# Side-chain variation in an antibody Fv modelled against ribosomal protein bS6

The target is bS6, a protein of the small ribosomal subunit, from an unclassified Nitrospirota bacterium. The site of interest lies mainly on its β-strands, with loops and a helix at the margins.

Target sequence: MPQLYESLFILRPSLADEDIPKMLDKVKATVERAGGTVEHLSNWGKRKLAYEIKQEKKGIYVQLNYRGNGAVVAELERLFRLDDAALKYLTVKVEDNKLPPAATEHAKEPEHGGVQ

The binder is an antibody Fv with a heavy and a light chain. Residues are numbered sequentially along each chain, not by an antibody convention.

Starting design: VH: QVQLVESGGGVVRPGRSLRLSCAASGFTFSDYIMNWVRQAPGKGLEWVAYISSDGSEKYYRDSVKGRFTISRDDSKNTLYLQMNSLRTEDTAVYYCARQRAFQNPEESVPVGMDVWGLGTTVTVSS VL: DIVMTQSPLSLSVTPGEPASISCRSSQSLNQKSILPALDWYLQKPGHSPQLLIYLSSFRFSGVPDRFSGSGSGTEYTLKISRVEAEDVGVYYCMQNLHFPYTFGQGTKLEIK

This is the structural model for those sequences.
């Protein structure tokens, strides 16, 4: 399985409603052209920034989950750095999120050699 | 497949020592910030200690400074907490927790503790 | 130290109804990098804590969209649009802006 990543990026609040989907499609296409796979994208909408970024007090927050490698991340970062619509971006590696076994299993010892 | 497993808890008298271990598997241990978080019986969560991914920065809550030492051995994928001069108020379940950071080429922003172990119980009583 | 104060400390909800939990910090959690340094965790009965929300508003991978977080400065809110039986447990906010990291007291959510 290629590495799972999560990128958070902030778009200028002045983007028209019809331009937002175009930018999101550009982001997805960049991931796919670089050999990655988009798994999920969430548009969190316009929000107040904690501090001004490039003279903006608000931004459109987007969360993107995708699989790939460092080259995919680098191409996305290049897109965000060059496109004036992008105010900010950050990326993190993500792993499967599993809950520990419930205590109602009567203090069951952690599984050895197995992964849930 | 990402897993953290704590061990080394037990029952000890005040003033004694214990060493907790946290064995990591399923991820590149050296890439991550690690924390110890404890929970006294019937109480809330309390952060105890932090170690940076390269081991160069360590931070402690005031009540354990000078008594507890966090360390990591990346060749063994293991986090440690050396607990000296234990007190009854140190009685708790101790969790290790992996913390990630969002980053770009210019900055890193520590964010949530996304993987937690099952905990190991430390009881300090006379 | 940054003191984190949750309210209510206990909450009893009929399944399908919304729930809201507040968290107030003694100092602003705003930071220059992106969003405020505030996490939400759920500890289900008998389990380790699990991450729900980070940077005040972003859902962690696999967290249902009925969970949402908001806030800035010193005031933060976790909302559950429709409570389900699996949501039972204790909810904690935590700040990671300054050491020591500090949690709120916890909010116990129960089903009526």
């Amino acid at each position: 399985m290629p590495q799972l990543y999560e990128s958070l990026f902030i778009l200028r609040p002045s983007l028209a409603d019809e331009d937002i989907p175009k930018m999101l499609d550009k982001v997805k296409a960049t991931v796919e052209r670089a050999g990655g796979t988009v798994e999920h994208l969430s548009n969190w909408g316009k929000r107040k920034l904690a501090y001004e970024i490039k003279q903006e007090k608000k931004g459109i927050y987007v969360q993107l989950n995708y699989r790939g490698n460092g080259a995919v991340v680098a191409e996305l970062e290049r897109l965000f750095r060059l496109d004036d619509a992008a105010l900010k971006y950050l990326t993190v590696k993500v792993e499967d999120n599993k809950l520990p076994p419930a205590a109602t299993e009567h203090a069951k010892e952690p599984e050895h050699g197995g992964v849930q | 497949q990402v897993q953290l497993v704590e061990s080394g808890g037990g029952v000890v008298r005040p003033g004694r020592s214990l060493r907790l271990s946290c064995a990591a598997s399923g991820f590149t241990f050296s890439d991550y910030i690690m924390n110890w978080v404890r929970q006294a019986p019937g109480k809330g969560l309390e952060w105890v200690a932090y170690i940076s991914s390269d081991g160069s920065e360590k931070y402690y809550r005031d009540s354990v400074k000078g008594r507890f030492t966090i360390s990591r051995d990346d060749s063994k994928n293991t986090l440690y907490l050396q607990m000296n001069s234990l007190r009854t108020e140190d009685t708790a379940v101790y969790y290790c927790a992996r913390q990630r950071a969002f980053q770009n080429p210019e900055e890193s922003v520590p964010v949530g503790m996304d993987v937690w172990g099952l905990g190991t119980t430390v009881t300090v009583s006379s | 130290d940054i003191v984190m104060t949750q309210s209510p400390l206990s909450l009893s909800v009929t399944p399908g109804e919304p729930a809201s939990i507040s968290c107030r910090s003694s100092q602003s959690l705003n930071q220059k990098s992106i969003l405020p340094a505030l996490d939400w965790y759920l500890q289900k009965p008998g389990h380790s804590p699990q991450l729900l929300i980070y940077l005040s508003s972003f859902r962690f991978s696999g967290v249902p969209d009925r969970f949402s977080g908001s806030g800035s400065g010193t005031e933060y809110t976790l909302k559950i649009s429709r409570v389900e039986a699996e949501d039972v447990g204790v909810y904690y906010c935590m700040q990671n802006l300054h050491f020591p990291y500090t949690f709120g007291q916890g909010t116990k959510l129960e089903i009526k």

The target's strands expose the hydrophobic L8, L90 and V92 and the aromatic W44 and Y61, among charged residues such as E6, R47, K88 and K93. In the starting design, CDR-H3 runs along the target strand around L90, while CDR-L1 and CDR-L2 cover the region around target W44 and Y61. Each step makes one edit to the current lead, the best design so far, and is judged against it. All structures and binding effects described here are computed predictions, not experimental observations.

## 1. Heavy N104W

Heavy N104W, in CDR-H3, is predicted to be harmful. The asparagine hydrogen-bonds to the backbone of target Y89 and rests against target Y89 and L90. The variant cannot be placed on the target reliably, so its contacts are unknown. A bulky indole probably cannot reproduce the close fit of a small amide against the strand. The starting design remains the current lead.

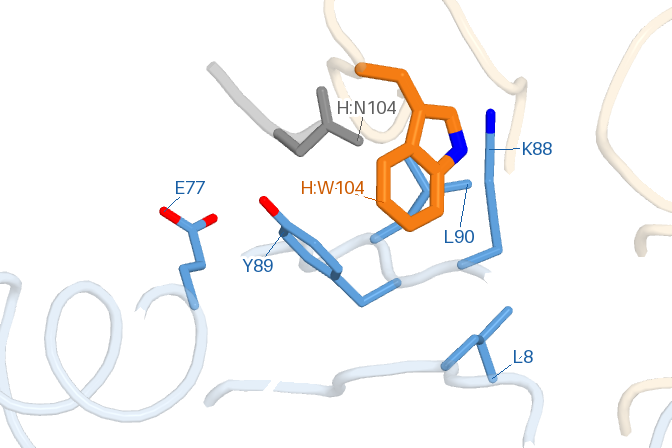
Heavy N104W, overlaid on the earlier pose near target L8, E77, K88, Y89 and L90, with the old side chain in gray, the new in orange and target residues in blue. These views use one predicted model apiece and draw its polar contacts as dashes; the text follows the consensus of the predictions, so the two can differ.

## 2. Light F60S

In CDR-L2, light F60S is predicted to be harmless but brings no gain. The phenylalanine lies against target N97, whereas the serine, in a shifted pose, only grazes target K98. Since the ring can go without evident cost, this peripheral contact seems to contribute little. The edit is not carried forward.

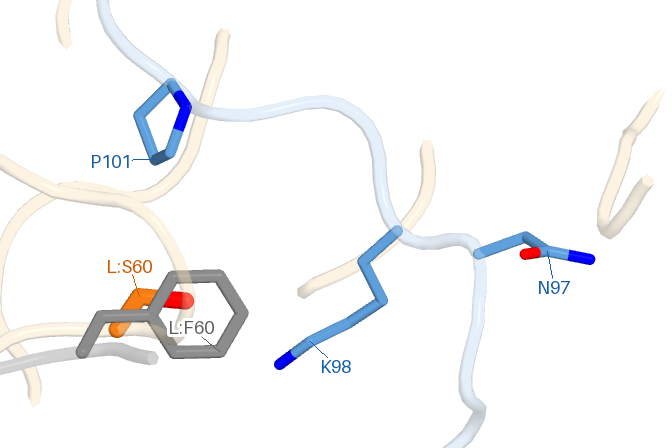
Light F60S beside target N97, K98 and P101.

## 3. Light S57F

Light S57F, also in CDR-L2, gives a predicted gain. The serine forms a hydrogen bond with target R47. The phenylalanine gives up that bond and, as the pose adjusts, settles against target W44 and R47. An indole and an arginine both offer broad surfaces to an aromatic ring, and covering them is plausibly worth more than a hydrogen bond for which water competes. This variant becomes the current lead.

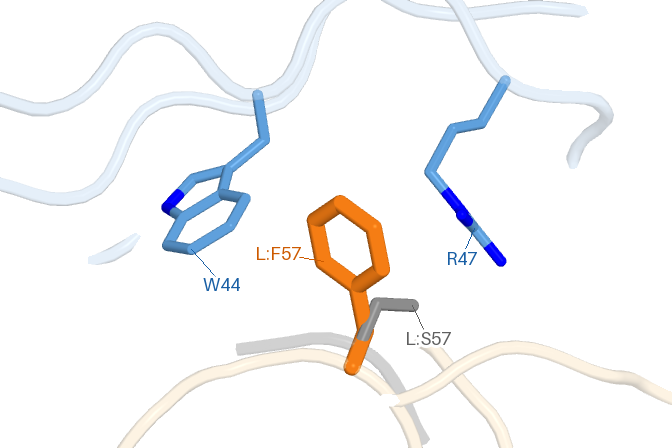
Light S57F with target W44 and R47.

## 4. Heavy R100Q

A predicted loss follows from heavy R100Q in CDR-H3. The pose moves, but arginine and glutamine both lie against target V92, so that contact does not explain the result. One possibility is electrostatic: the edit removes a positive charge near the acidic target E6, and a neutral amide cannot supply the same attraction. The arginine stays.

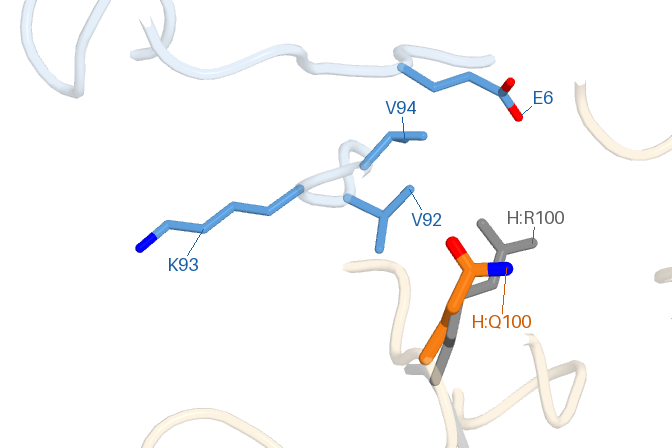
Heavy R100Q among target E6, V92, K93 and V94.

## 5. Heavy Y32K

The CDR-H1 edit heavy Y32K leaves predicted binding about the same. The tyrosine donates a hydrogen bond to target E95, which the lysine scarcely reaches despite its complementary charge. The pose also shifts, and light F58 loses contact with target Y61. Placing an opposite charge nearby does not guarantee a salt bridge, particularly with so flexible a side chain. The current lead is unchanged.

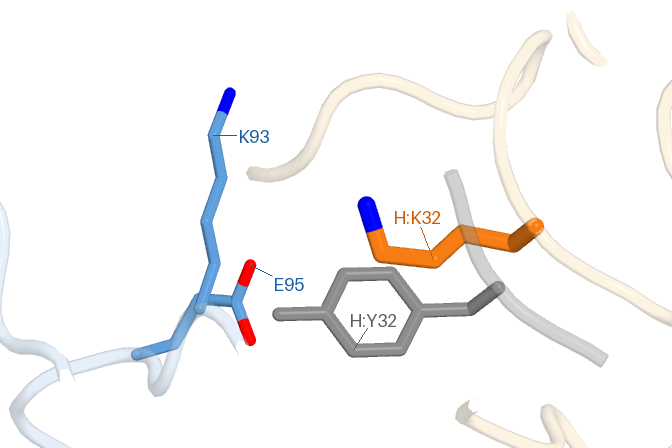
Heavy Y32K near target K93 and E95.

## 6. Light F57Y

Adding a hydroxyl to the CDR-L2 ring through light F57Y is predicted to be harmful. The phenylalanine contacts target W44 and R47, but the tyrosine keeps only R47. In the altered pose, heavy Y32 also loses its hydrogen bond to target E95. The longer, more polar side chain may be unable to sit in the same place against the tryptophan. Phenylalanine is retained.

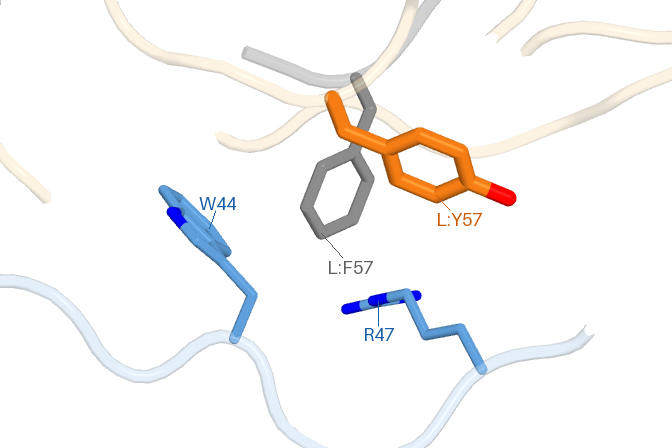
Light F57Y with target W44 and R47.

## 7. Light L35S

Light L35S, in CDR-L1, is predicted to be helpful. The leucine leans on target Y61, while the serine hardly meets it. As the complex resettles, however, neighbouring light I34 comes against Y61, and heavy P105 gains contact with target Y89. The benefit may therefore be indirect, with a smaller side chain allowing other residues to seat better. The edit joins light S57F in the current lead.

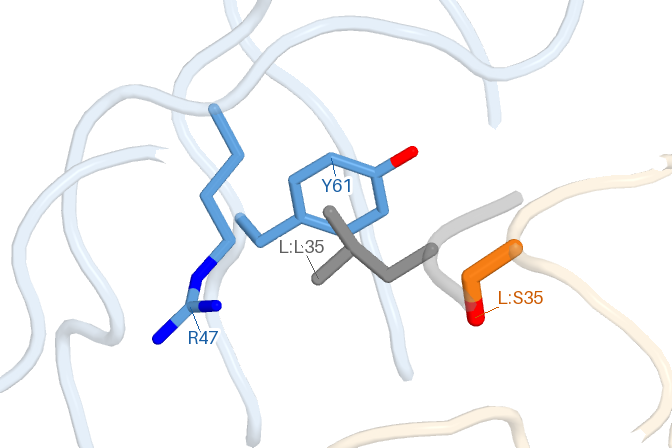
Light L35S beside target R47 and Y61.

## 8. Heavy Q103T

Heavy Q103T, in CDR-H3, is predicted to be neutral. Glutamine and threonine make the same main-chain hydrogen bond to the backbone of target T91, although the pose changes and heavy F27 parts from target E95. A bond between backbones needs no particular side chain, which probably explains the tolerance. The current lead keeps its glutamine.

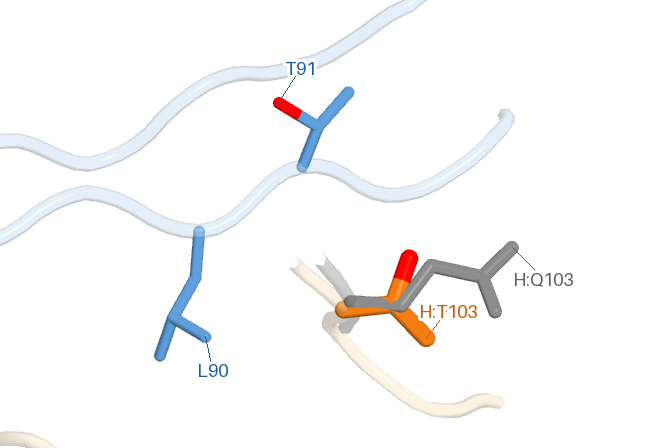
Heavy Q103T alongside target L90 and T91.

## 9. Light P36S

Neither gain nor loss is predicted for light P36S in CDR-L1. Proline and serine alike make only glancing contact with target A50, though the pose shifts. Proline restricts the backbone and serine frees it, but neither that rigidity nor the added hydroxyl appears to matter much here. The edit is set aside.

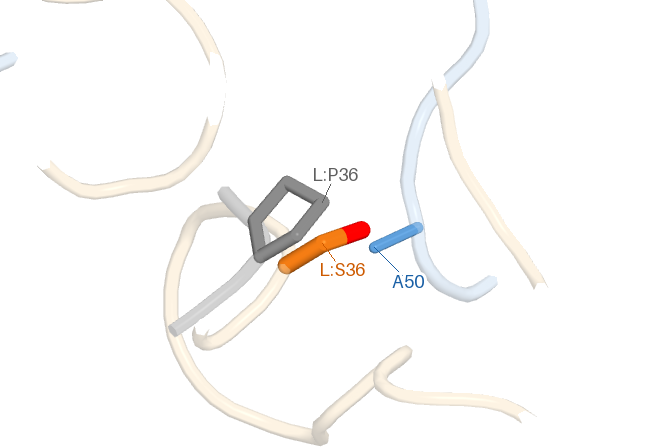
Light P36S near target A50.

## 10. Heavy Q103S

Shortening the CDR-H3 glutamine with heavy Q103S is predicted to be harmless, without being an improvement. The backbone hydrogen bond to target T91 again survives a change in pose. Glutamine, threonine and serine thus perform similarly, supporting the view that this position works through its main chain. The current lead stays as it is.

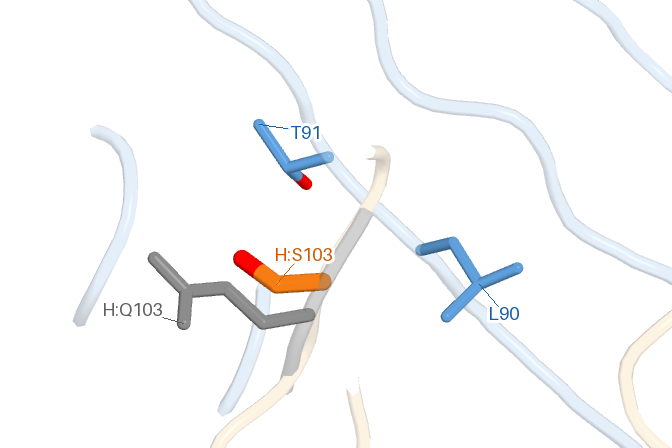
Heavy Q103S alongside target L90 and T91.

## 11. Light F57G

Light F57G removes the CDR-L2 side chain altogether and produces a predicted loss. In the current lead, the phenylalanine touches target Y61 as well as W44 and R47. Glycine merely brushes W44 and R47, and the accompanying shift separates light I34 from target Y61. The ring seems to fill a space that glycine leaves empty, and added backbone flexibility may compound the cost. The edit is not kept.

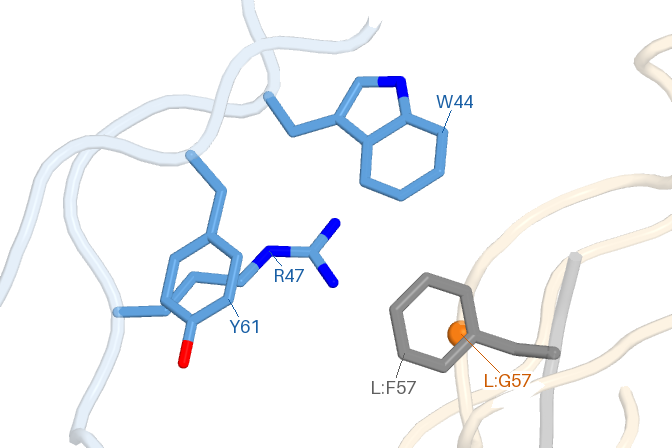
Light F57G with target W44, R47 and Y61.

## 12. Light F57Y

Light F57Y, now made in a design carrying light L35S, is again predicted to be harmful. The tyrosine holds on to target R47 but loses the phenylalanine's contacts with target W44 and Y61. Elsewhere in the shifted complex, light R59 gains a backbone hydrogen bond to target Q63, while heavy P105 moves off target E77. The loss of W44 in both backgrounds suggests that the hydroxyl suits this spot poorly. Light F57 remains.

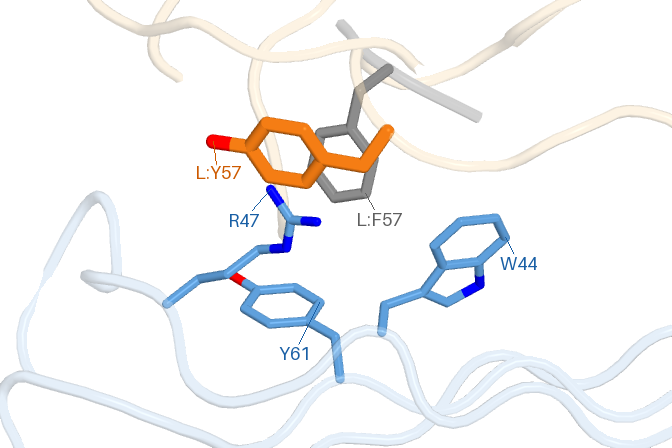
Light F57Y among target W44, R47 and Y61.

## 13. Heavy F102Y

Heavy F102Y, in CDR-H3, yields a predicted gain. The phenylalanine sits in the middle of the site, against target E6, L8, L90, T91 and V92. Tyrosine preserves all of this and adds a hydrogen bond to E6. The new bond probably accounts for the gain, which comes even though the adjusted pose brings heavy D114 near the likewise negative target E95. In contrast to light position 57, the hydroxyl here finds an acceptor without costing the ring its contacts. The variant becomes the current lead.

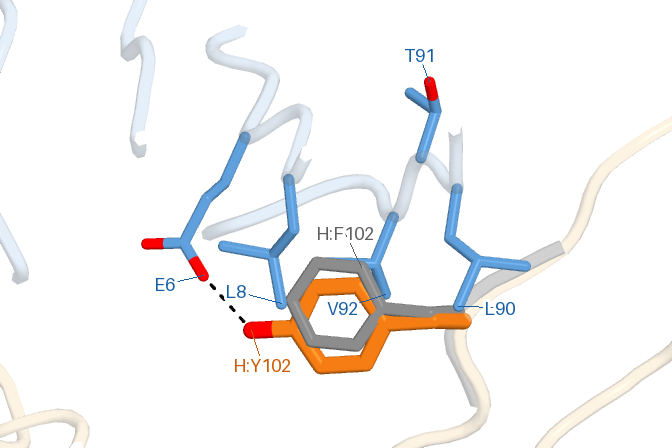
Heavy F102Y surrounded by target E6, L8, L90, T91 and V92.

## 14. Heavy Y32H

In CDR-H1, heavy Y32H is predicted to be helpful. The tyrosine's hydrogen bond to target E95 disappears, and in the new pose the histidine has only marginal contact with that residue. The contacts do not explain the gain. Lysine gives up the same bond without benefit, so removal of the tyrosine is not a sufficient reason either. The histidine is carried into the current lead.

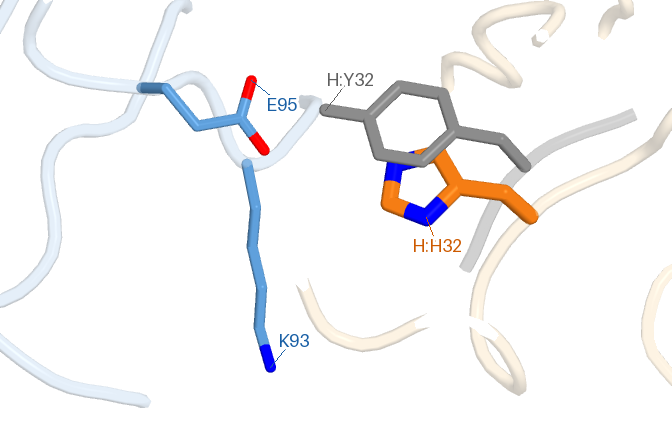
Heavy Y32H near target K93 and E95.

## 15. Heavy P105D

Predicted binding is essentially unchanged by heavy P105D in CDR-H3. The proline rests against target E77 and Y89. With the pose shifted, the aspartate forms a salt bridge to R81 on the target's helix, but also lies close to the negative target E77. The attraction may be offset by that repulsion and by the lost proline contacts. The proline is retained.

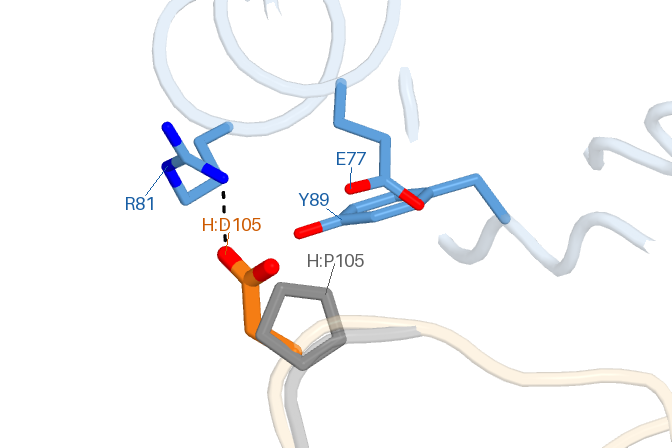
Heavy P105D with target E77, R81 and Y89.

## 16. Heavy Y102V

Heavy Y102V, in CDR-H3, causes a large predicted loss. The tyrosine spans target E6, L8, L90, T91 and V92 and hydrogen-bonds to E6, whereas valine reaches only L90. The pose changes, and heavy P105 leaves target E77 and Y89.

Some changes look favourable: heavy A101 gains a backbone hydrogen bond with target K93, heavy Q103 meets target Y5 and T91, and heavy D114 moves away from target E95. They do not compensate, presumably because a short, branched side chain leaves the centre of the site poorly covered. The edit is rejected.

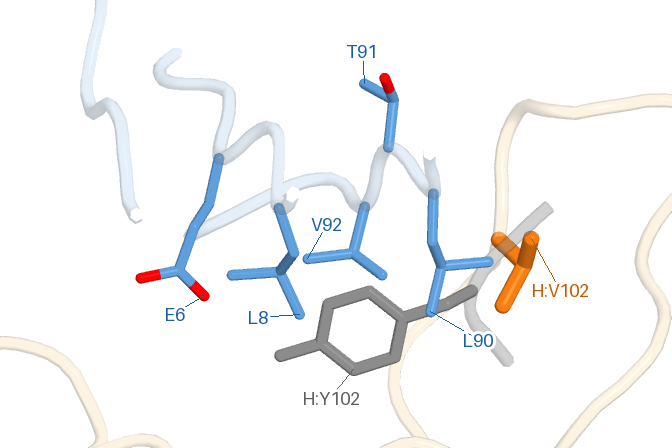
Heavy Y102V amid target E6, L8, L90, T91 and V92.

## The resulting design and what the predictions favor

The best design overall is that of step 14, which carries light S57F, light L35S, heavy F102Y and heavy Y32H. It shows a large predicted gain over the starting design, and its interface is modelled with confidence.

Final design: VH: QVQLVESGGGVVRPGRSLRLSCAASGFTFSDHIMNWVRQAPGKGLEWVAYISSDGSEKYYRDSVKGRFTISRDDSKNTLYLQMNSLRTEDTAVYYCARQRAYQNPEESVPVGMDVWGLGTTVTVSS VL: DIVMTQSPLSLSVTPGEPASISCRSSQSLNQKSISPALDWYLQKPGHSPQLLIYLSFFRFSGVPDRFSGSGSGTEYTLKISRVEAEDVGVYYCMQNLHFPYTFGQGTKLEIK

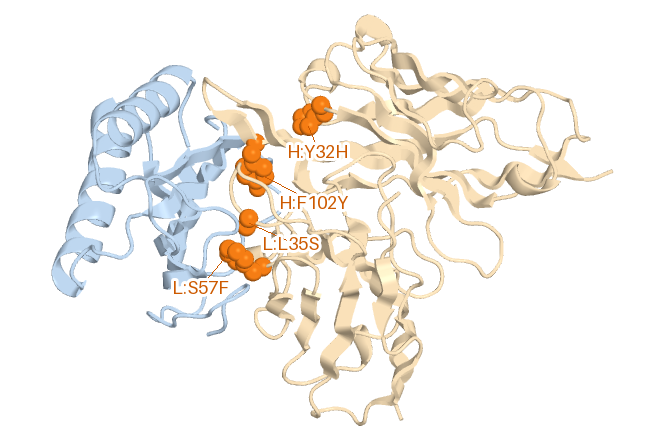
The whole final complex, with the target in pale blue, the binder in pale orange and the side chains that differ from the start as orange spheres.

The predictions chiefly favor aromatic side chains matched to their surroundings. Heavy position 102 needs a ring over target L8, L90 and V92, preferably tyrosine, whose hydroxyl reaches target E6. Light position 57 does best with phenylalanine against target W44, R47 and Y61. Light I34 and F58 extend this hydrophobic cover in the model, although no step tests them.

Around the rings, the favored residues are polar: arginine at heavy 100, which forms a salt bridge with target E6 in the final model, and asparagine at heavy 104, bonded to the backbone of target Y89. Untested salt bridges also link heavy D31, R98 and E107 to target K93, E95 and K88, respectively. Serine is preferred to leucine at light 35, and histidine to tyrosine at heavy 32, though neither makes much direct contact. Heavy 103 and 105 and light 36 and 60 tolerate the replacements tried.

The predictions argue against losing either key ring, adding a hydroxyl to the ring at light 57, neutralizing heavy R100 or placing a bulky residue at heavy 104. They also give no reason to add a charge that fails to reach its partner, or that meets a like charge alongside it.